# Nanobody mutations against antitermination protein Q

The target was antitermination protein Q from Hahella.

Target sequence: MNRTMNETPWLLEQWAQWSKMDASLGYSSSTPFSRLNGSATRSPVITDQEAAAVDLAVSKLRTRDEEMGEVVRLYYMAGENLSYVVRRMPKLDRRKADLLVKSGVAWIDATLYSHTLQ

Starting nanobody, numbered sequentially along the chain: QVQLVESGGALVQPGGSLRLSCAASGFTFSSYIMRWYRQAPGKEREWVAGISSGDGITSYEDSVEGRFTISRDDARNTVYLQMNSLKPEDTAVYYCAAEDDSDNPADKFYWGQGTQVTVSS

This is the structural model for those sequences.
């Protein structure tokens, strides 16, 4: 069953849109827990709770592996743009950056979906 | 046609300095990320330094940081590597590389032919 691999990249894209709401509106994107409709200018469909779970997983990855976590963050904030990553981190060529994105996504996927086992 | 031509490699004594140049043609230089690699005999080619397009963000391999400086001159389509406090372990063929930063990468990564740097008494 590979649902988690397909869902996690989508969740990261949604998390990136959710994170950008603060910059576009001049408000914190951490609005009240029960936000139902999202921002009119940015329209992620995930809930604030779902976005916070992804945000925490990205934060944990950055603590575990700063380079890999930063690569994932930049990639998704730039709209899934590998060229942006290599421009910001010229140590990494596209092949290495792509590997770090895929490895980071797999780690986040495992983190999001192994919660019941402590 | 894309070409990268390195120059400036020489024999120098330990503690000496060299400046390598890499002249580029056949592409929009200012939109490319420029890097230096080196390859010592019998070893894998390794990354040394990089400089991004636009912002000119630089990064260095740990063993050369503080001794080497990468820079670019977009008006002259040239990237440089200033190498100071040279050590015998810096002996290698130095390669310039260019990578396109577009969203549609058709494997646009180009290598130069290399220039020999030898650090020896």

Nothing was measured experimentally; all structures and binding effects were computational predictions.

## Design 1: S to Y at position 59

Taken on its own, S to Y at position 59 was predicted to disfavor binding. It put a large aromatic ring in CDR2, but neither the starting nanobody nor the variant had a reliable placement on the target, so no contacts explained the loss.

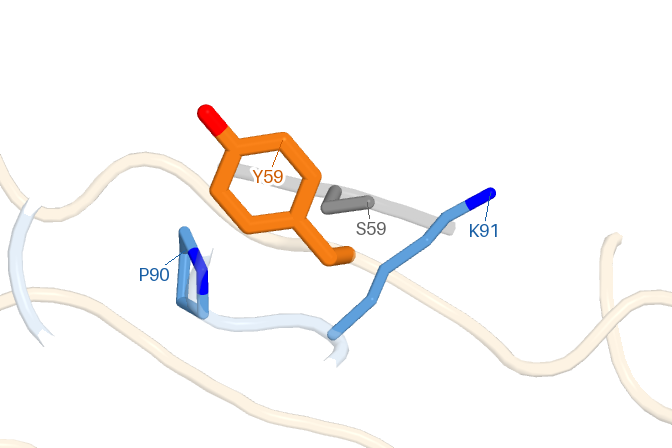
S to Y at position 59 near target P90 and K91, with the old side chain gray, the new one orange and target residues blue. In every panel, a dashed line is a polar contact in that particular model; the text follows the consensus of the predictions, so the two can differ.

## Design 2: I to W at position 57

The variant with I to W at position 57 was expected to bind less tightly than the current lead, still the starting nanobody. With either hydrophobic residue at this CDR2 site, the binding mode remained unresolved.

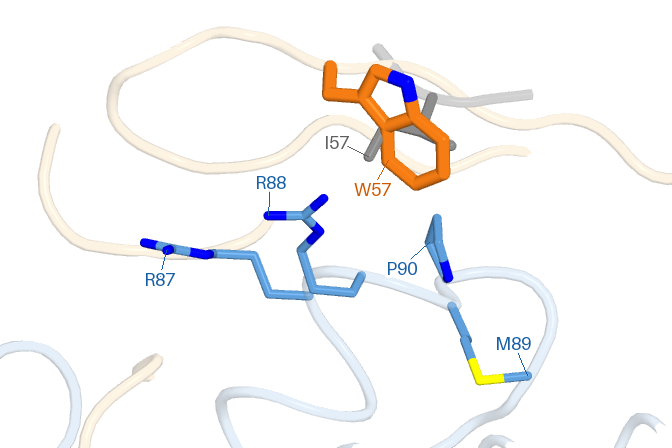
I to W at position 57, with target R87, R88, M89 and P90.

## Design 3: I to M at position 51 and E to W at position 99

When the binder carried I to M at position 51 and E to W at position 99, its predicted affinity fell. CDR2 gained a more flexible side chain and CDR3 traded an acid for an aromatic. No dependable complex emerged, and neither mutation could be blamed individually.

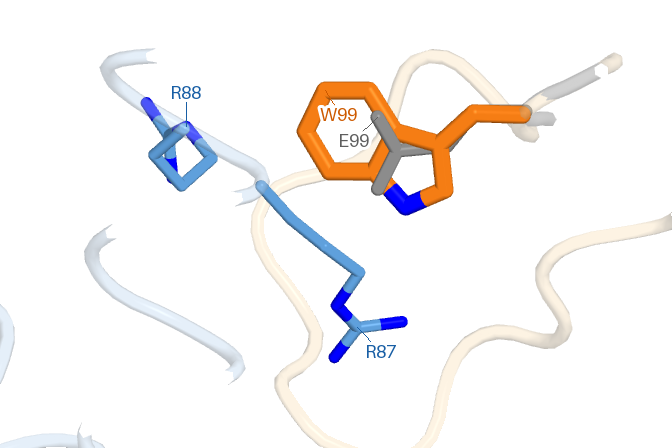
E to W at position 99 near target R87 and R88, with the old binder overlaid on the new pose.

## Design 4: S to T at position 52

With S to T at position 52, the target was predicted to be held more weakly. Threonine kept the CDR2 hydroxyl and added a methyl group, but without a trustworthy structure the cause was unclear.

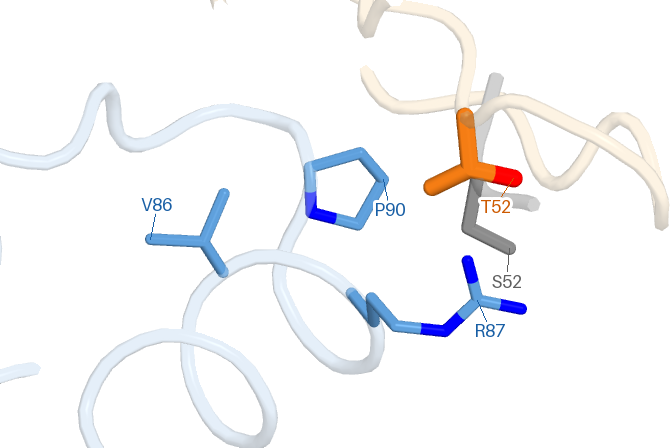
S to T at position 52, with target V86, R87 and P90.

## Design 5: G to A at position 50

With G to A at position 50 in place, the binder was predicted to far outbind the current lead. It now adopted a well-defined pose, with CDR2 residue A50 resting against target P90. The added methyl probably supplied a nonpolar surface for the proline ring, and may also have stiffened the binder's backbone. This design became the current lead.

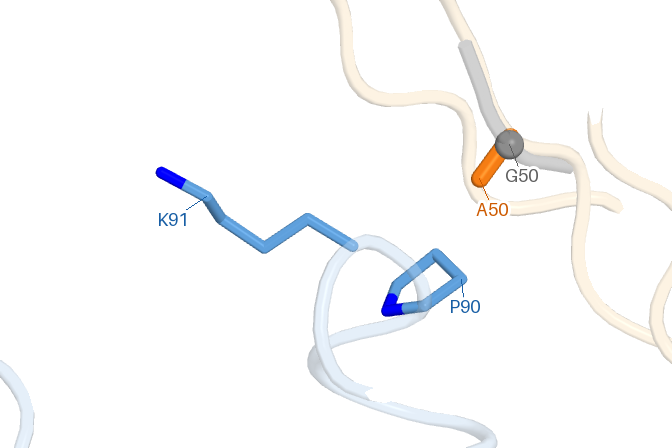
G to A at position 50, with target P90 and K91.

## Design 6: R to K at position 35 and D to W at position 103

Taken together, R to K at position 35 and D to W at position 103 were computed to disfavor binding strongly. In the current lead, R35 of CDR1 hydrogen-bonded to the backbone of target P90 and L92 and lay against D93. D103 of CDR3 only grazed target N81, S83 and R94. The variant had no reliable pose. Lysine kept the charge but may have lacked arginine's reach and hydrogen-bonding geometry, though the bulky tryptophan could also have been responsible.

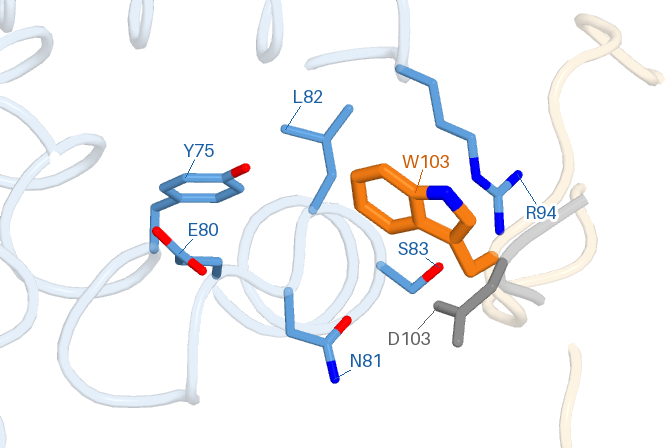
D to W at position 103, with target residues including N81, S83 and R94.

## Design 7: F to Y at position 109

The variant with F to Y at position 109 was expected to bind about as tightly as the current lead. Either ring at this CDR3 site just brushed target D93, so the hydroxyl apparently added little. The mutation was not kept.

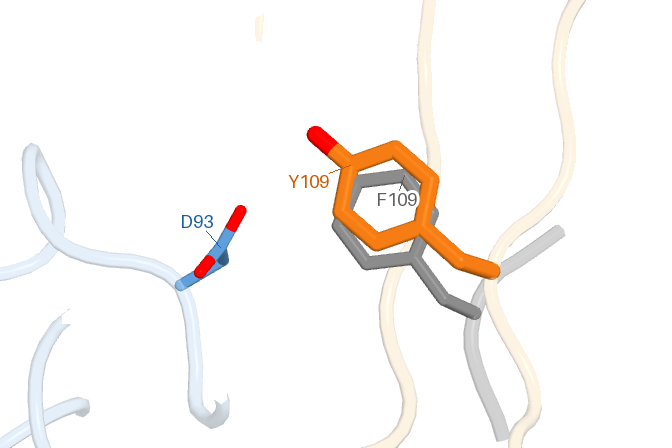
F to Y at position 109, with target D93.

## Design 8: I to E at position 33

When the binder carried I to E at position 33, its predicted affinity fell sharply. I33 in CDR1 had packed against target V86, whereas the variant could not be placed with confidence. Burying a carboxylate against this nonpolar patch was probably costly.

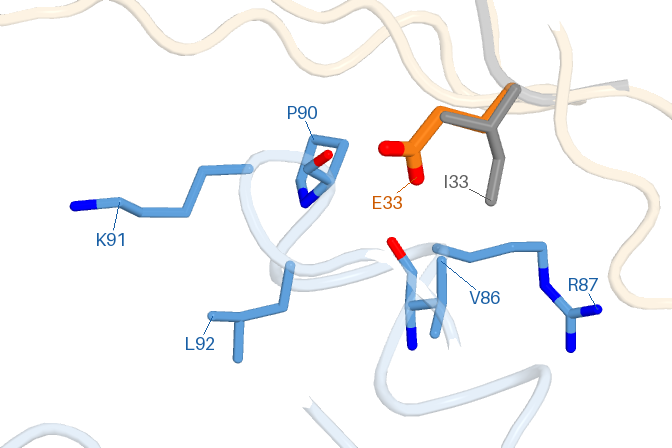
I to E at position 33, overlaid on the earlier pose near target V86, R87 and P90.

## Design 9: E to P at position 99

With E to P at position 99, the target was predicted to be held far more weakly. E99 in CDR3 had lain against target D93 and R94 and hydrogen-bonded to the R94 backbone. Proline has no polar side chain and constrains the loop, and either feature might have explained why the pose became uncertain.

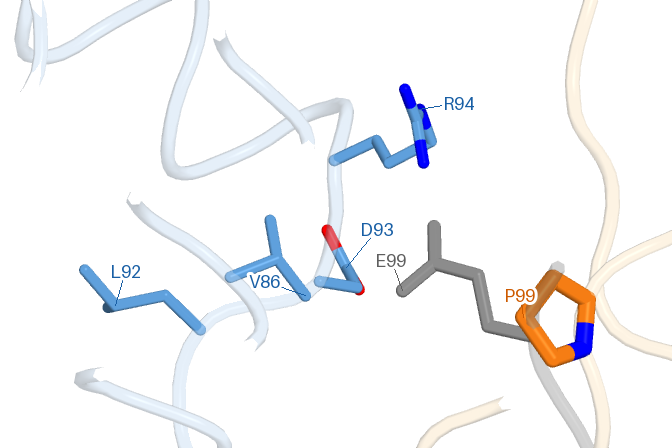
E to P at position 99, overlaid on the earlier pose near target L92, D93 and R94.

## Design 10: S to E at position 52

With S to E at position 52 in place, the binder was predicted to fall far short of the current lead. S52 had hydrogen-bonded to the backbone of target R87 while nestling against R87 and P90. Glutamate gave no settled pose despite the nearby positive charge, perhaps because it was too long and could not donate that bond.

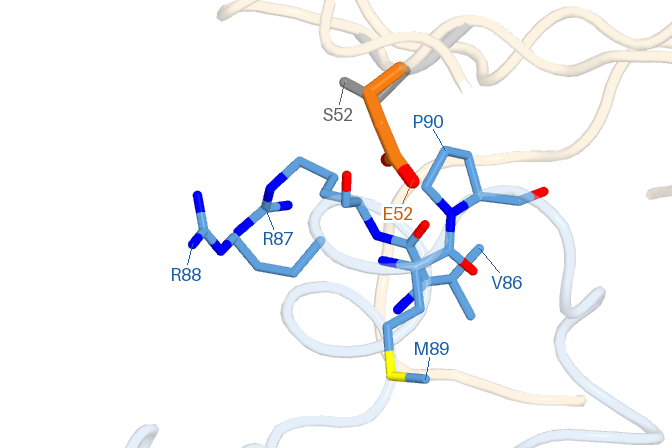
S to E at position 52, overlaid on the earlier pose near target V86 through P90.

## Design 11: S to H at position 52

On its own, S to H at position 52 was computed to disfavor binding heavily. The serine's fit against target R87 and P90 gave way to an unresolved complex. Histidine can donate a hydrogen bond, so bulk or geometry seemed the likelier problem.

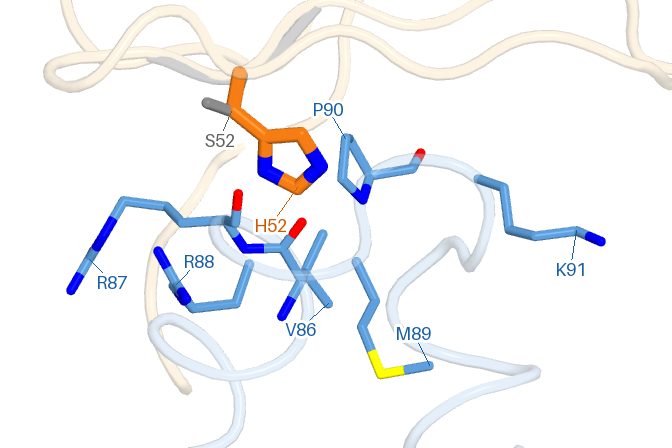
S to H at position 52, overlaid on the earlier pose near target V86 through K91.

## Design 12: R to V at position 35

The variant with R to V at position 35 was expected to bind much less tightly than the current lead. It lacked a credible pose, and a short nonpolar side chain could not replace the hydrogen bonds to the backbone of target P90 and L92. This suggested that losing R35 might also have hurt design 6.

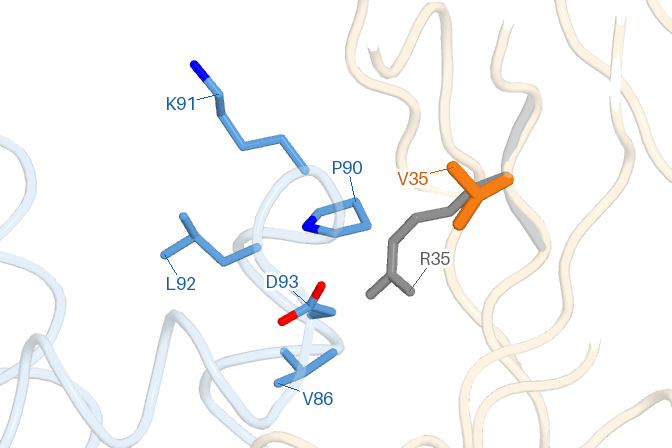
R to V at position 35, overlaid on the earlier pose near target P90, L92 and D93.

## Design 13: S to D at position 59

When the binder carried S to D at position 59, its predicted affinity rose. S59 had only skimmed target P90 and K91, whereas D59 packed against K91. The negative charge plausibly complemented that lysine, although no salt bridge was modelled. This design, retaining A50, became the current lead.

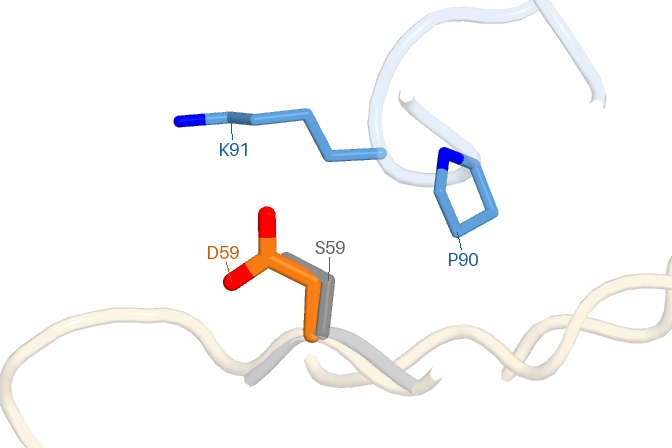
S to D at position 59, with target P90 and K91.

## Design 14: D to S at position 103 and N to A at position 104

With D to S at position 103 and N to A at position 104, the target was predicted to be held about equally tightly. In the current lead, D103 hydrogen-bonded to target S83; S103 instead made a backbone hydrogen bond to target R94, possibly an even trade. Binder position 104 hardly reached R94 before or after. Neither CDR3 mutation was kept.

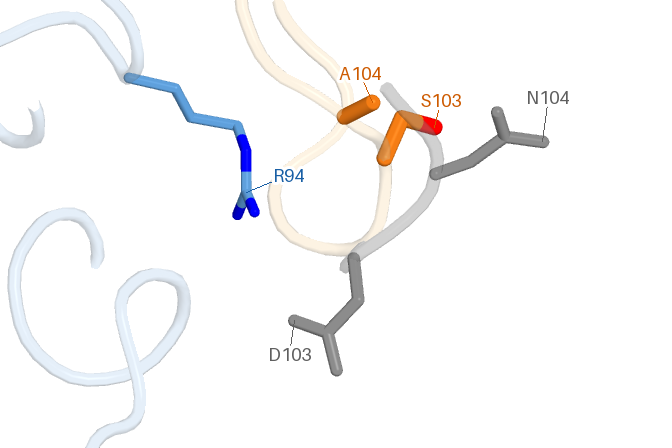
D to S at position 103 and N to A at position 104 near target R94, with the old binder overlaid on the new pose.

## Design 15: S to N at position 31

With S to N at position 31 in place, the binder was predicted to roughly match the current lead. Neither residue at this CDR1 site made lasting contact with the target, and the current lead stayed unchanged.

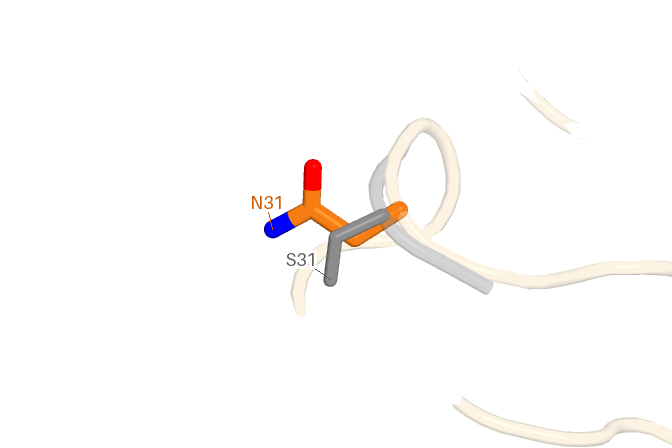
S to N at position 31, with no target residue close enough to draw.

## Design 16: S to N at position 52 and S to L at position 102

Taken together, S to N at position 52 and S to L at position 102 were computed to disfavor binding strongly. S52 in the current lead packed against target R87 and P90; N52 did too, and hydrogen-bonded to the R87 backbone. In CDR3, S102 had made backbone hydrogen bonds to target S83 and R94, but L102 kept only the latter. Binder D103 also lost its bond to S83, while binder D100 gained a backbone hydrogen bond to R94. Releasing S83 or crowding position 52 could have caused the drop, but the effects were not separated.

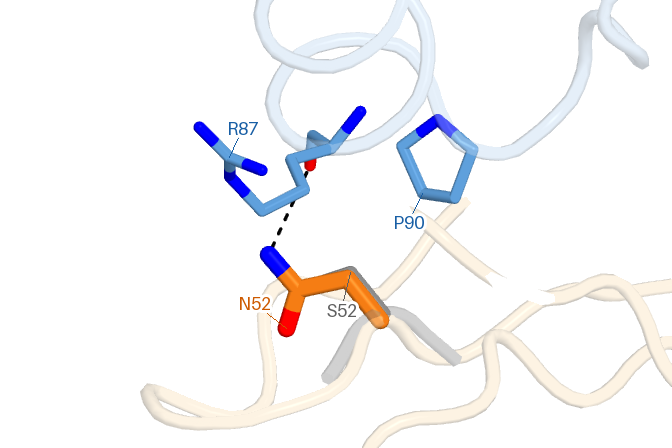
S to N at position 52, with target R87 and P90.

## Design 17: S to N at position 31 and I to V at position 33

The variant with S to N at position 31 and I to V at position 33 was expected to bind more tightly than the current lead. N31 still had no stable contact and had been neutral alone, which pointed to V33. I33 had touched target V86, R87 and P90, while the smaller valine met only P90.

CDR3 contacts shifted as well. Binder D103 gained a hydrogen bond to target N81 and took over the salt bridge with target R87 from binder D101, and binder P105 settled against target R94. Backbone hydrogen bonds from D101 to target S83 and from binder S102 to R94 disappeared. Trimming position 33 may have let the loop seat better. Both mutations were kept.

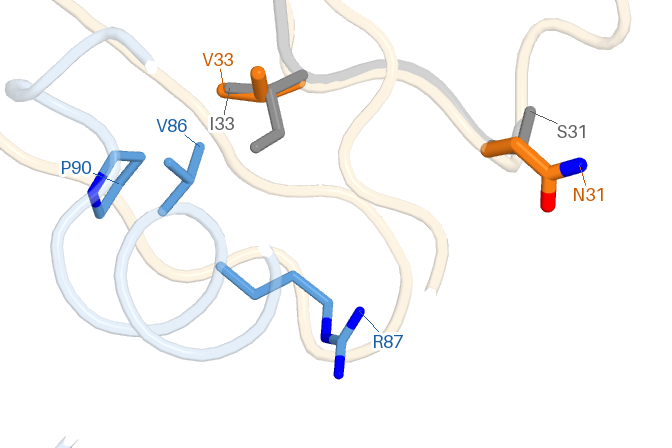
I to V at position 33 and S to N at position 31, with target V86, R87 and P90.

## What the target wanted from a binder

Design 17 was the best overall, combining N31, V33, A50 and D59. It was predicted to bind far better than the starting nanobody, with moderate confidence in the modelled interface.

Final sequence: QVQLVESGGALVQPGGSLRLSCAASGFTFSNYVMRWYRQAPGKEREWVAAISSGDGITDYEDSVEGRFTISRDDARNTVYLQMNSLKPEDTAVYYCAAEDDSDNPADKFYWGQGTQVTVSS

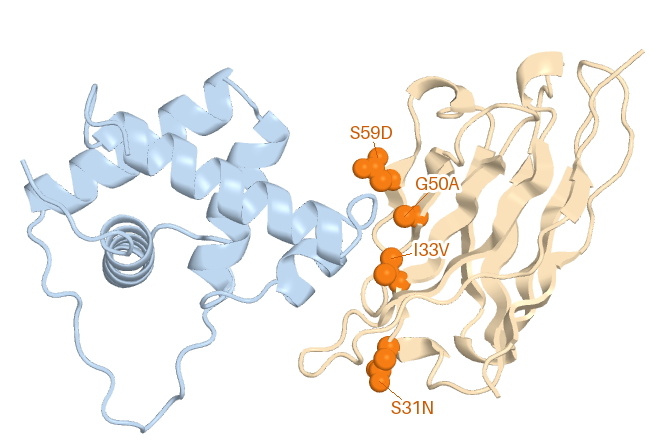
The whole final complex, with the target pale blue, the binder pale orange and side chains that differ from the start as orange spheres.

The predictions favored compact nonpolar side chains around target P90, namely binder A50 and V33, with I57 packing alongside. They also favored side chains that hydrogen-bonded to the target's backbone: a long arginine at binder position 35, a small serine at 52 and a glutamate at 99. Target K91 was best served by an acidic D59, with framework W47 also lying against it. In CDR3, D101, S102, D103 and P105 engaged the target between N81 and R94, although positions 103 and 104 tolerated small replacements.

The predictions argued against an acid at position 33, anything larger than serine at 52, proline at 99 and replacing R35. Bulky hydrophobic residues at 102 and 103 were suspect, but appeared only alongside other mutations.